# Minibinder variants against the damage-inducible protein DinB

The target is the damage-inducible protein DinB from Bacillales.

Target sequence: MLTLFRYNWQVREEWFDWCEGVPDEDFTRERIGGVGSFLRTLWYIVDSEYSWIRATVEEPDVQLPFERYQTLSQVRALSNTCHHEICPVIEQWTPDMDSKKVHASWRPGETFSSEQVFRHVIAHEIHHMGQLSIWARDIGREPVSANLLDRSLG

Starting binder sequence: SKKKYEDAVDKLLEASLNDKSTYEDLVAALKEARKSADDLYKKVIDEMLEFLDEKLKNAPGAKLRKFVRTFGLILLQPGEKMVEAFKVFIAKNQ

This is the structural model for those sequences.
């Protein structure tokens, strides 16, 4: 699991770098699929990861309102802030934690395993990265590489 | 001044990411955000400052910076949602 989180974090940073060359109109434009734009997709990835990983350690939900994160710089700063908290949680994960029960305030009455949550967060980001790749081609740009095998993931 | 407030909270968040930030640095950054805050946010910041003084003044730096980061994120939430988030967070961290 840790290798796939590291893959997602590397690819996310490359998408942030890639987005620096994107005109604001293309970055914020409403598009078919996903959650609607490059901006909103990157914010949603960060918000979803933060909320779910905090739930695995019984921290209360802290909402990250989209209207406060309306530029690439703001979303990237948010990603860095959230990463400082969630990275140690994931890096200190052990197999005996897989069965730990997780409750999320936005999913009342539902119980998940810690393993389900970690796998959900991994898969959710990969899915949305695929949307960014489609939209990159729509604006005539080569997407960030999805290749895992060529990466140093520790 | 909403921009001034948000800029001050962003600086608070930046300070919370710096492992060289002292308790005094973090308190000063929070007080700076207070200067630009409206009355609702000023009241919550005062409670945050009291919590830091009562519970975290002598805490390990990493724990202190984690709490201040969470405070910064809460302070960027709109009005009553910010108040609710703070109350829930403090109740779970008594």
């Amino acid at each position: 699991m840790l290798t796939l989180f590291r893959y997602n974090w590397q690819v996310r940073e490359e998408w942030f770098d890639w987005c620096e060359g994107v005109p604001d109109e293309d970055f914020t434009r409403e598009r078919i699929g996903g959650v609607g734009s490059f901006l909103r997709t990157l914010w949603y990835i960060v918000d979803s990861e933060y909320s779910w990983i905090r739930a695995t350690v019984e921290e209360p939900d802290v909402q990250l309102p989209f209207e406060r994160y309306q530029t690439l710089s703001q979303v990237r700063a948010l990603s860095n802030t959230c990463h400082h908290e969630i990275c140690p949680v994931i890096e200190q994960w052990t197999p005996d934690m897989d069965s730990k029960k997780v409750h999320a305030s936005w999913r009342p009455g539902e119980t998940f395993s810690s393993e389900q949550v970690f796998r959900h967060v991994i898969a959710h980001e990969i899915h949305h990265m695929g949307q960014l790749s489609i939209w990159a081609r729509d604006i005539g740009r080569e997407p960030v590489s999805a290749n895992l095998l060529d990466r140093s993931l520790g | 001044s909403k921009k001034k407030y948000e800029d001050a909270v962003d600086k608070l968040l930046e300070a919370s990411l710096n492992d060289k930030s002292t308790y005094e640095d973090l308190v000063a950054a929070l007080k700076e955000a207070r200067k630009s805050a409206d009355d609702l946010y000023k009241k919550v910041i005062d409670e945050m400052l009291e919590f830091l003084d009562e519970k975290l003044k002598n805490a390990p730096g990493a724990k202190l910076r984690k709490f201040v980061r969470t405070f910064g994120l809460i302070l960027l939430q709109p009005g009553e949602k910010m108040v609710e988030a703070f109350k829930v967070f403090i109740a779970k961290n008594q």

All structures here are predicted, and every statement about binding is computed from them rather than measured.

## Helices 1 and 4 and the adjoining loop

Trial 1 makes the binder mutations L17Q+L73F+L76F, which together are expected to hurt binding. In the starting binder, L17 on helix 1 rests against target T81 and H84. On helix 4, L73 sits among target Y50, L64 and T81, while the backbone of L76 hydrogen-bonds to target R68. The mutations make one leucine polar and turn the other two into bulkier rings. The variant cannot be placed reliably on the target, so its contacts are unknown and no single mutation can be blamed. The starting sequence remains the working design, on which the next variant is built.

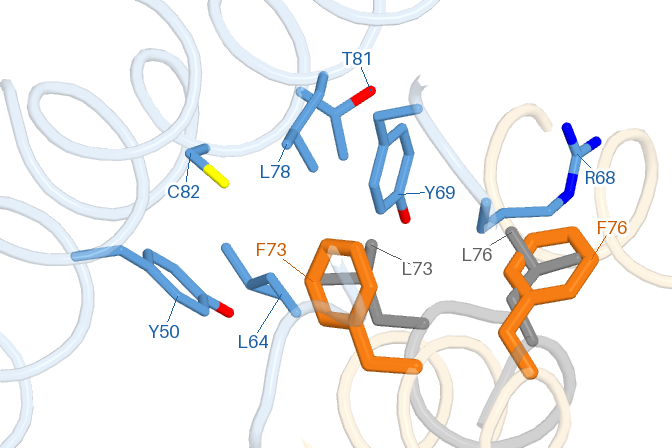
Binder mutations L73F+L76F near target Y50, L64, R68 and T81, with old side chains in gray, new ones in orange and target residues in blue. Only one of the repeated predictions is pictured each time, with dashes for its possible hydrogen bonds; only those that persist from model to model count as bonds in the text.

In trial 2, L13S+P78Y+V88Y is expected to hurt badly. Binder L13 and V88 only graze target T81 and P60, respectively, whereas P78, in the loop after helix 4, lies against target P65. Losing proline may loosen that loop, serine may weaken the packing of helix 1, and either tyrosine could crowd its neighbors. With no dependable model of the new complex, these remain possibilities. The working design is unchanged.

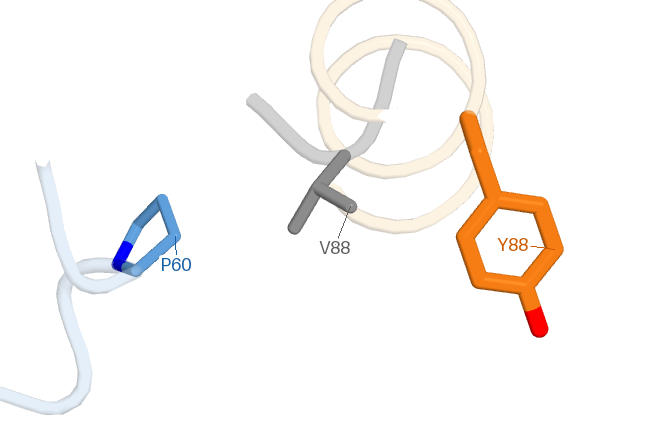
Binder mutation V88Y beside target P60, with the variant superimposed on the earlier design's pose.

Trial 3 tests L17K+L73M, and this pair is also expected to hurt a great deal. Both binder leucines originally touch target T81. Lysine brings a charge to a nonpolar contact, and methionine replaces a compact, branched side chain with a longer, more flexible one. Either could disturb the fit, but the prediction settles on no trustworthy arrangement, and neither mutation is kept.

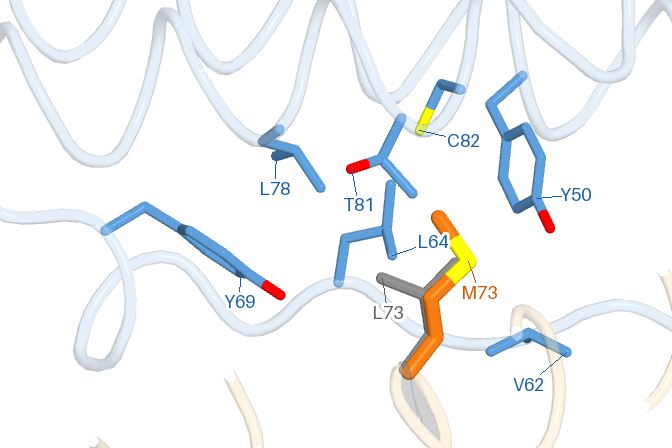
Binder mutation L73M, overlaid on the earlier design's pose, among target Y50, L64, L78 and T81.

With K2Y+L76Y, trial 4 is expected to hurt severely. Binder K2 lies near the like-charged target R68, so removing its charge might seem useful, and the backbone hydrogen bond from binder L76 to that arginine does not in principle require leucine. The old contacts therefore do not explain the loss, and the variant's position is too uncertain to supply new ones. The pair is set aside.

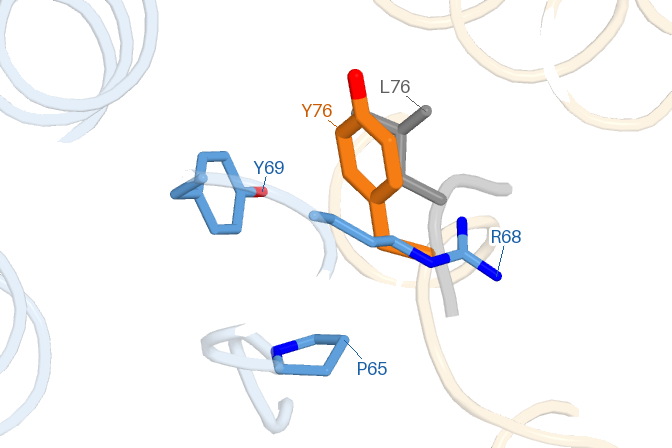
Binder mutation L76Y near target P65, R68 and Y69.

## Helix 5 and the target loop around P60

Trial 5 introduces T70V+K87N+F89L, a combination expected to help greatly. On binder helix 4, V70 keeps the glancing contacts that threonine makes with target Y50, R54, V62 and E85. On helix 5, L89 rests on target P60 as phenylalanine does, and position 87 has no persistent target contact before or after. Elsewhere, binder L17 loses its packing against target T81.

These contacts do not account for so large a gain. Valine may suit a sheltered site better than threonine with its hydroxyl, or a smaller residue at 89 may let helix 5 settle against the target loop, but the trial does not separate the effects. All three mutations enter the working design.

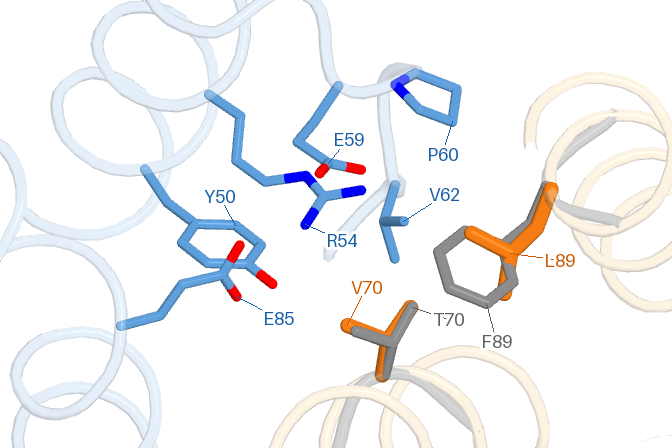
Binder mutations T70V+F89L with target Y50, R54, P60, V62 and E85.

The single mutation of trial 6, V88A, is expected to help. Binder V88 now leans on target P60, and alanine preserves that contact with only a methyl group. Meanwhile, binder Q77 gains a hydrogen bond to the backbone of target Q63, and binder K81 comes to rest against the same residue. A plausible reading is that the smaller side chain, which also favors a helix more than valine does, lets the binder sit more comfortably along this loop. V88A is carried forward.

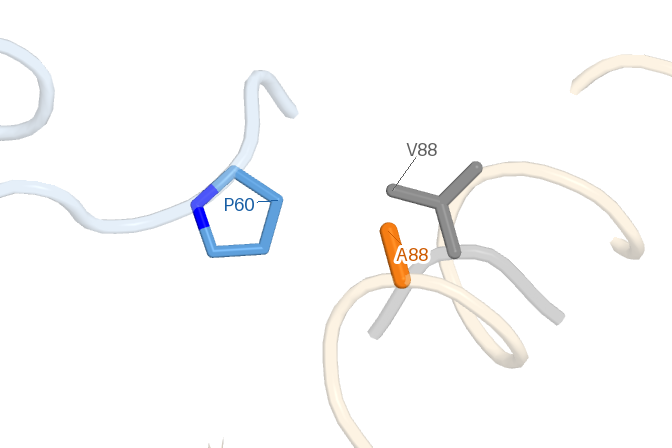
Binder mutation V88A next to target P60.

Trial 7, K92R, is expected to make little difference. Binder K92 lies against target E58 and P60. Arginine instead lies along target E58 and E59, hydrogen-bonds to the backbone of V57 and E58, and forms a salt bridge with E59. The added polar contacts may only repay the cost of shedding water and immobilizing a long side chain. The working design keeps lysine.

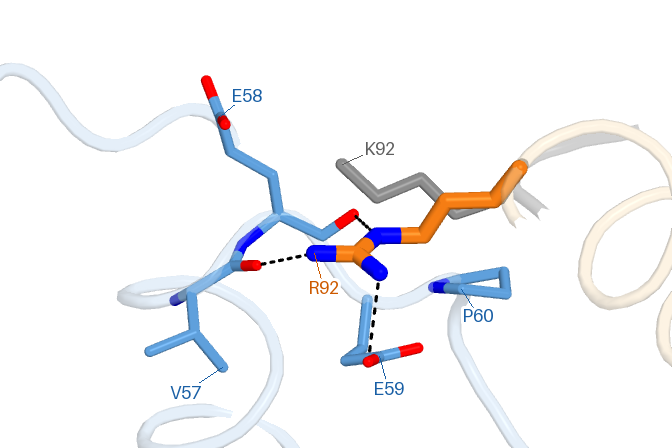
Binder mutation K92R alongside target V57, E58, E59 and P60.

## Contacts around target L64, Q63 and E59

In trial 8, E6P+L73F is expected to hurt heavily. Binder E6 normally touches target R68 and forms a salt bridge with it. Proline cannot supply that charge and, lacking a backbone amide hydrogen, tends to disrupt helices. Phenylalanine also adds bulk where binder L73 meets target Y50, L64 and T81. No reliable complex emerges, and either mutation could be responsible, so the trial says little about each alone. Both are dropped.

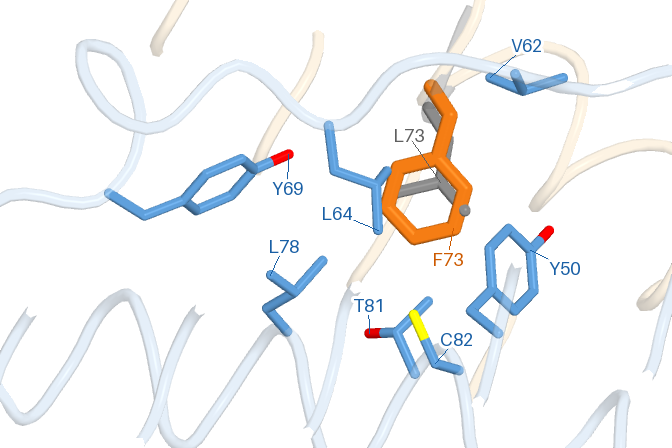
Binder mutation L73F among target Y50, L64, L78, T81 and C82.

Trial 9 pairs K81H+A85S on helix 5 and is expected to help. Binder H81 touches target Q63 more lightly than lysine does, while S85 keeps alanine's faint contact with target D61 and adds one with V62. Farther away, binder R69 gains packing against target T81 and binder P78 against target P65, although binder Q77 loses its packing on target Q63. The benefit may thus come from a small shift across the interface more than from either new side chain's own contacts. Both mutations join the working design.

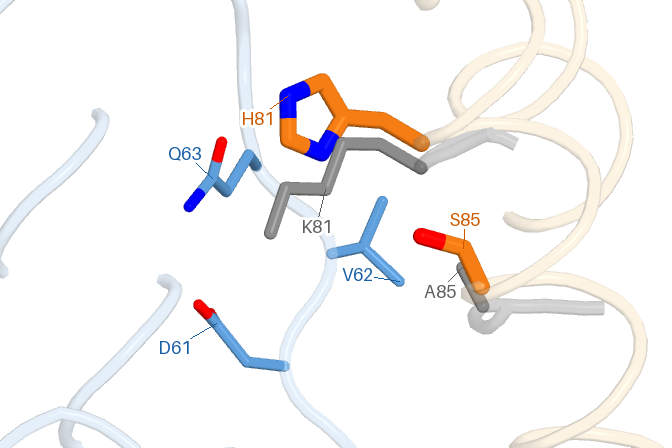
Binder mutations K81H+A85S facing target D61, V62 and Q63.

K66D, alone in trial 10, is expected to hurt sharply. On helix 4, binder K66 forms a salt bridge with target E59 and lies against target E85, whereas aspartate makes no lasting contact. It is much shorter than lysine and presents a negative charge to two glutamates, so lost attraction and added repulsion are the likely causes. Lysine stays.

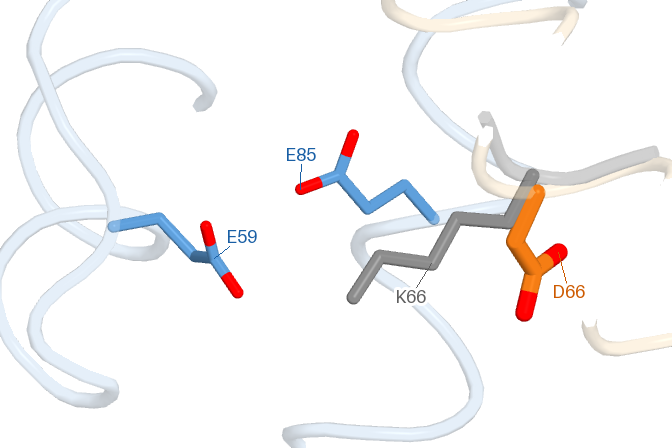
Binder mutation K66D with target E59 and E85.

## Packing along helices 4 and 5

Trial 11 combines L73W+Q77H, which is expected to hurt considerably. Tryptophan is far larger than the binder leucine that fits among target Y50, L64 and T81. Histidine, with a different reach and shape, may fail to reproduce the hydrogen bond from binder Q77 to the backbone of target Q63. Both explanations rest on the old contacts, because the variant has no clear placement. The working design stands.

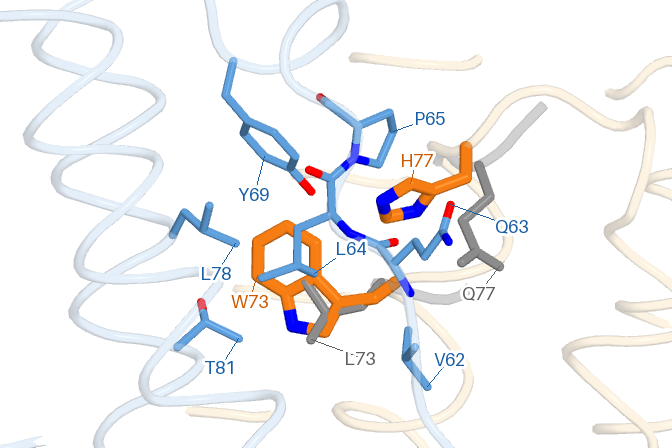
Binder mutations L73W+Q77H, superimposed on the earlier design's pose, near target Q63, L64, P65 and T81.

For trial 12, R69S+L76Y is expected to leave binding about the same. Binder R69 lies across target T81 and H84, while serine only brushes T81. Binder Y76 retains leucine's packing against target R68 and adds a hydrogen bond to it, but binder E6 loses both its packing and its salt bridge there. Binder H81 gains packing and a hydrogen bond with target Q63, and binder N93 a hydrogen bond with target E59.

Gains and losses may roughly cancel, and the pair is not adopted. Tyrosine at 76 is tolerated in this setting, which cautions against blaming it alone for trial 4.

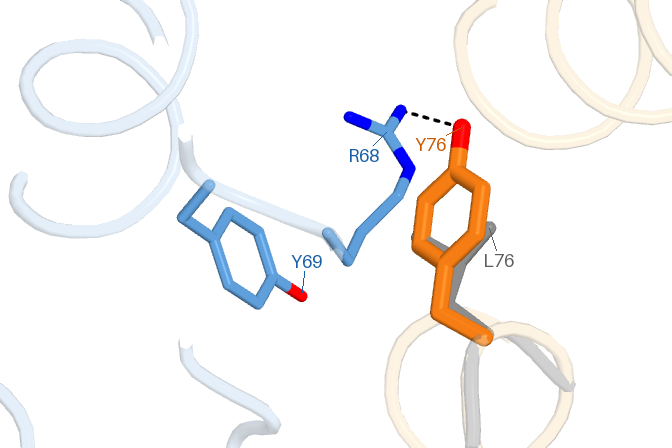
Binder mutation L76Y beside target R68 and Y69.

Trial 13 isolates L73F, and by itself the mutation is expected to hurt greatly. The ring keeps leucine's contacts with target Y50, L64 and T81 and also reaches target L78 and C82. Binder Q77 and H81 gain packing on target Q63, but binder R69 loses its packing on target H84, and binder P78 on target P65. The larger side chain probably fits only by displacing other parts of the interface: touching more residues need not mean fitting better. L73F is rejected, and it may well contribute to the losses in trials 1 and 8.

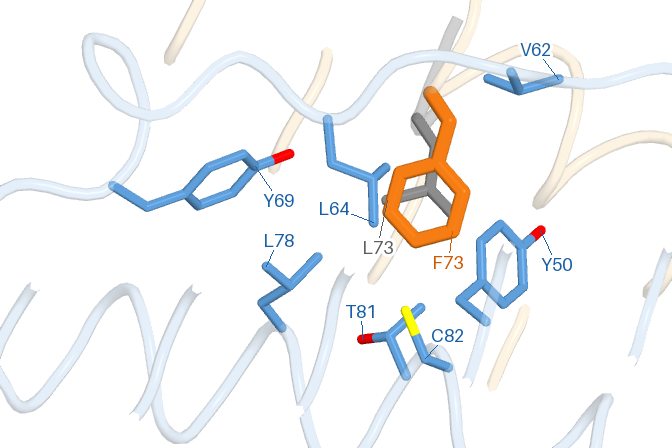
Binder mutation L73F surrounded by target Y50, L64, L78, T81 and C82.

In trial 14, L89I is expected neither to help nor to hurt appreciably. Binder L89 at this stage only skims target R54, E59 and P60, and isoleucine retains just the light touch on P60. New hydrogen bonds link binder H81 to target Q63 and binder K92 to the backbone of target E58, without a clear benefit. This lightly engaged position appears to accept either isomer, and leucine is retained.

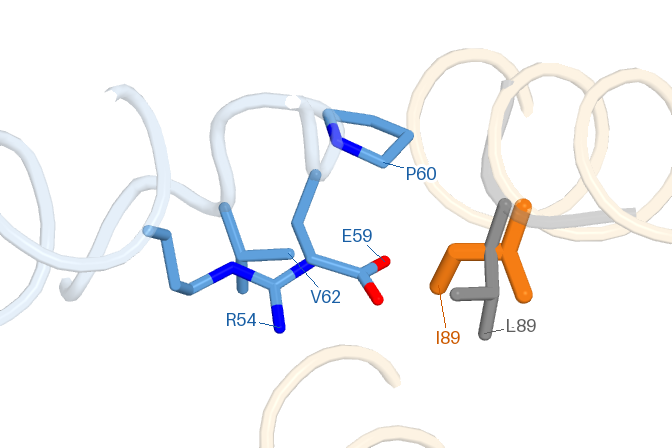
Binder mutation L89I near target R54, E59, P60 and V62.

Trial 15 makes L13I+R69A+L76I, a set expected to hurt. Binder I13 presses more closely on target T81 than leucine does, I76 maintains the contact with target R68, and binder Q77 and H81 gain packing on target Q63. Binder A69, however, loses arginine's contacts with target T81 and H84. That loss is a reasonable suspect, perhaps offset in trial 12 by new hydrogen bonds, but the two isoleucines could also strain their helices. None of these mutations is kept.

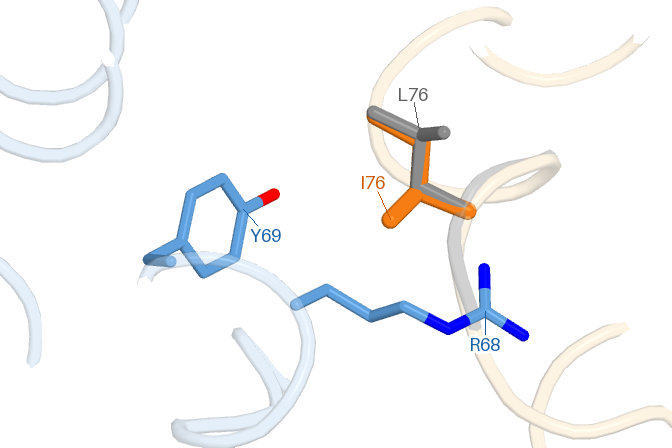
Binder mutation L76I next to target R68 and Y69.

## The interface as a whole

The best design overall is the working design from trial 9. It carries T70V+K81H+A85S+K87N+V88A+F89L and is predicted to bind far better than the start, with a confidently modelled interface.

Final binder sequence: SKKKYEDAVDKLLEASLNDKSTYEDLVAALKEARKSADDLYKKVIDEMLEFLDEKLKNAPGAKLRKFVRVFGLILLQPGEHMVESFNALIAKNQ

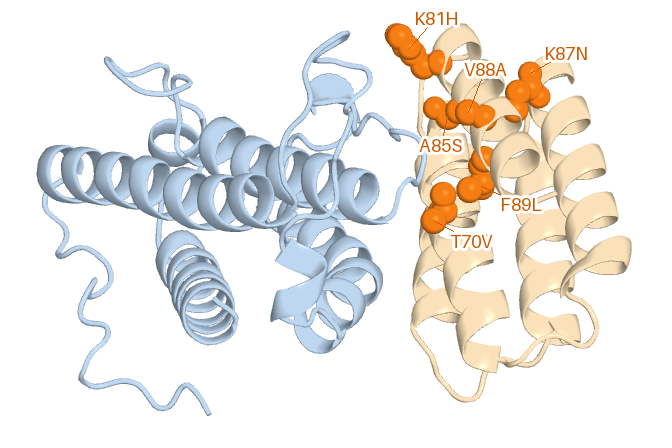
The whole final complex, with the target in pale blue, the binder in pale orange and side chains that differ from the start as orange spheres.

The predictions most clearly favor keeping two residues on binder helix 4: leucine at 73, fitted among target Y50, L64 and T81, and a long, positive side chain at 66, facing target E59 and E85. Around them, binder I74 meets target V62, binder R69 spans target T81 and H84, and binder L17 also touches H84. Target R68 is held by the binder's acidic E6 and D10 and nonpolar L76, while binder Q77 and P78 engage target Q63 and P65. None of these supporting positions is tested alone, so their requirements are less certain.

Along the target loop from E58 to Q63, the predictions favor modest side chains on binder helix 5: alanine at 88, leucine or isoleucine at 89, and H81 with S85 as a pair. Either lysine or arginine serves at 92, and V70 and N87 are supported only in combination with L89. The changes to avoid are an aromatic ring at 73 and an acid at 66, and, on weaker evidence from combined mutations, methionine at 73, polar residues at 17 and proline at 6.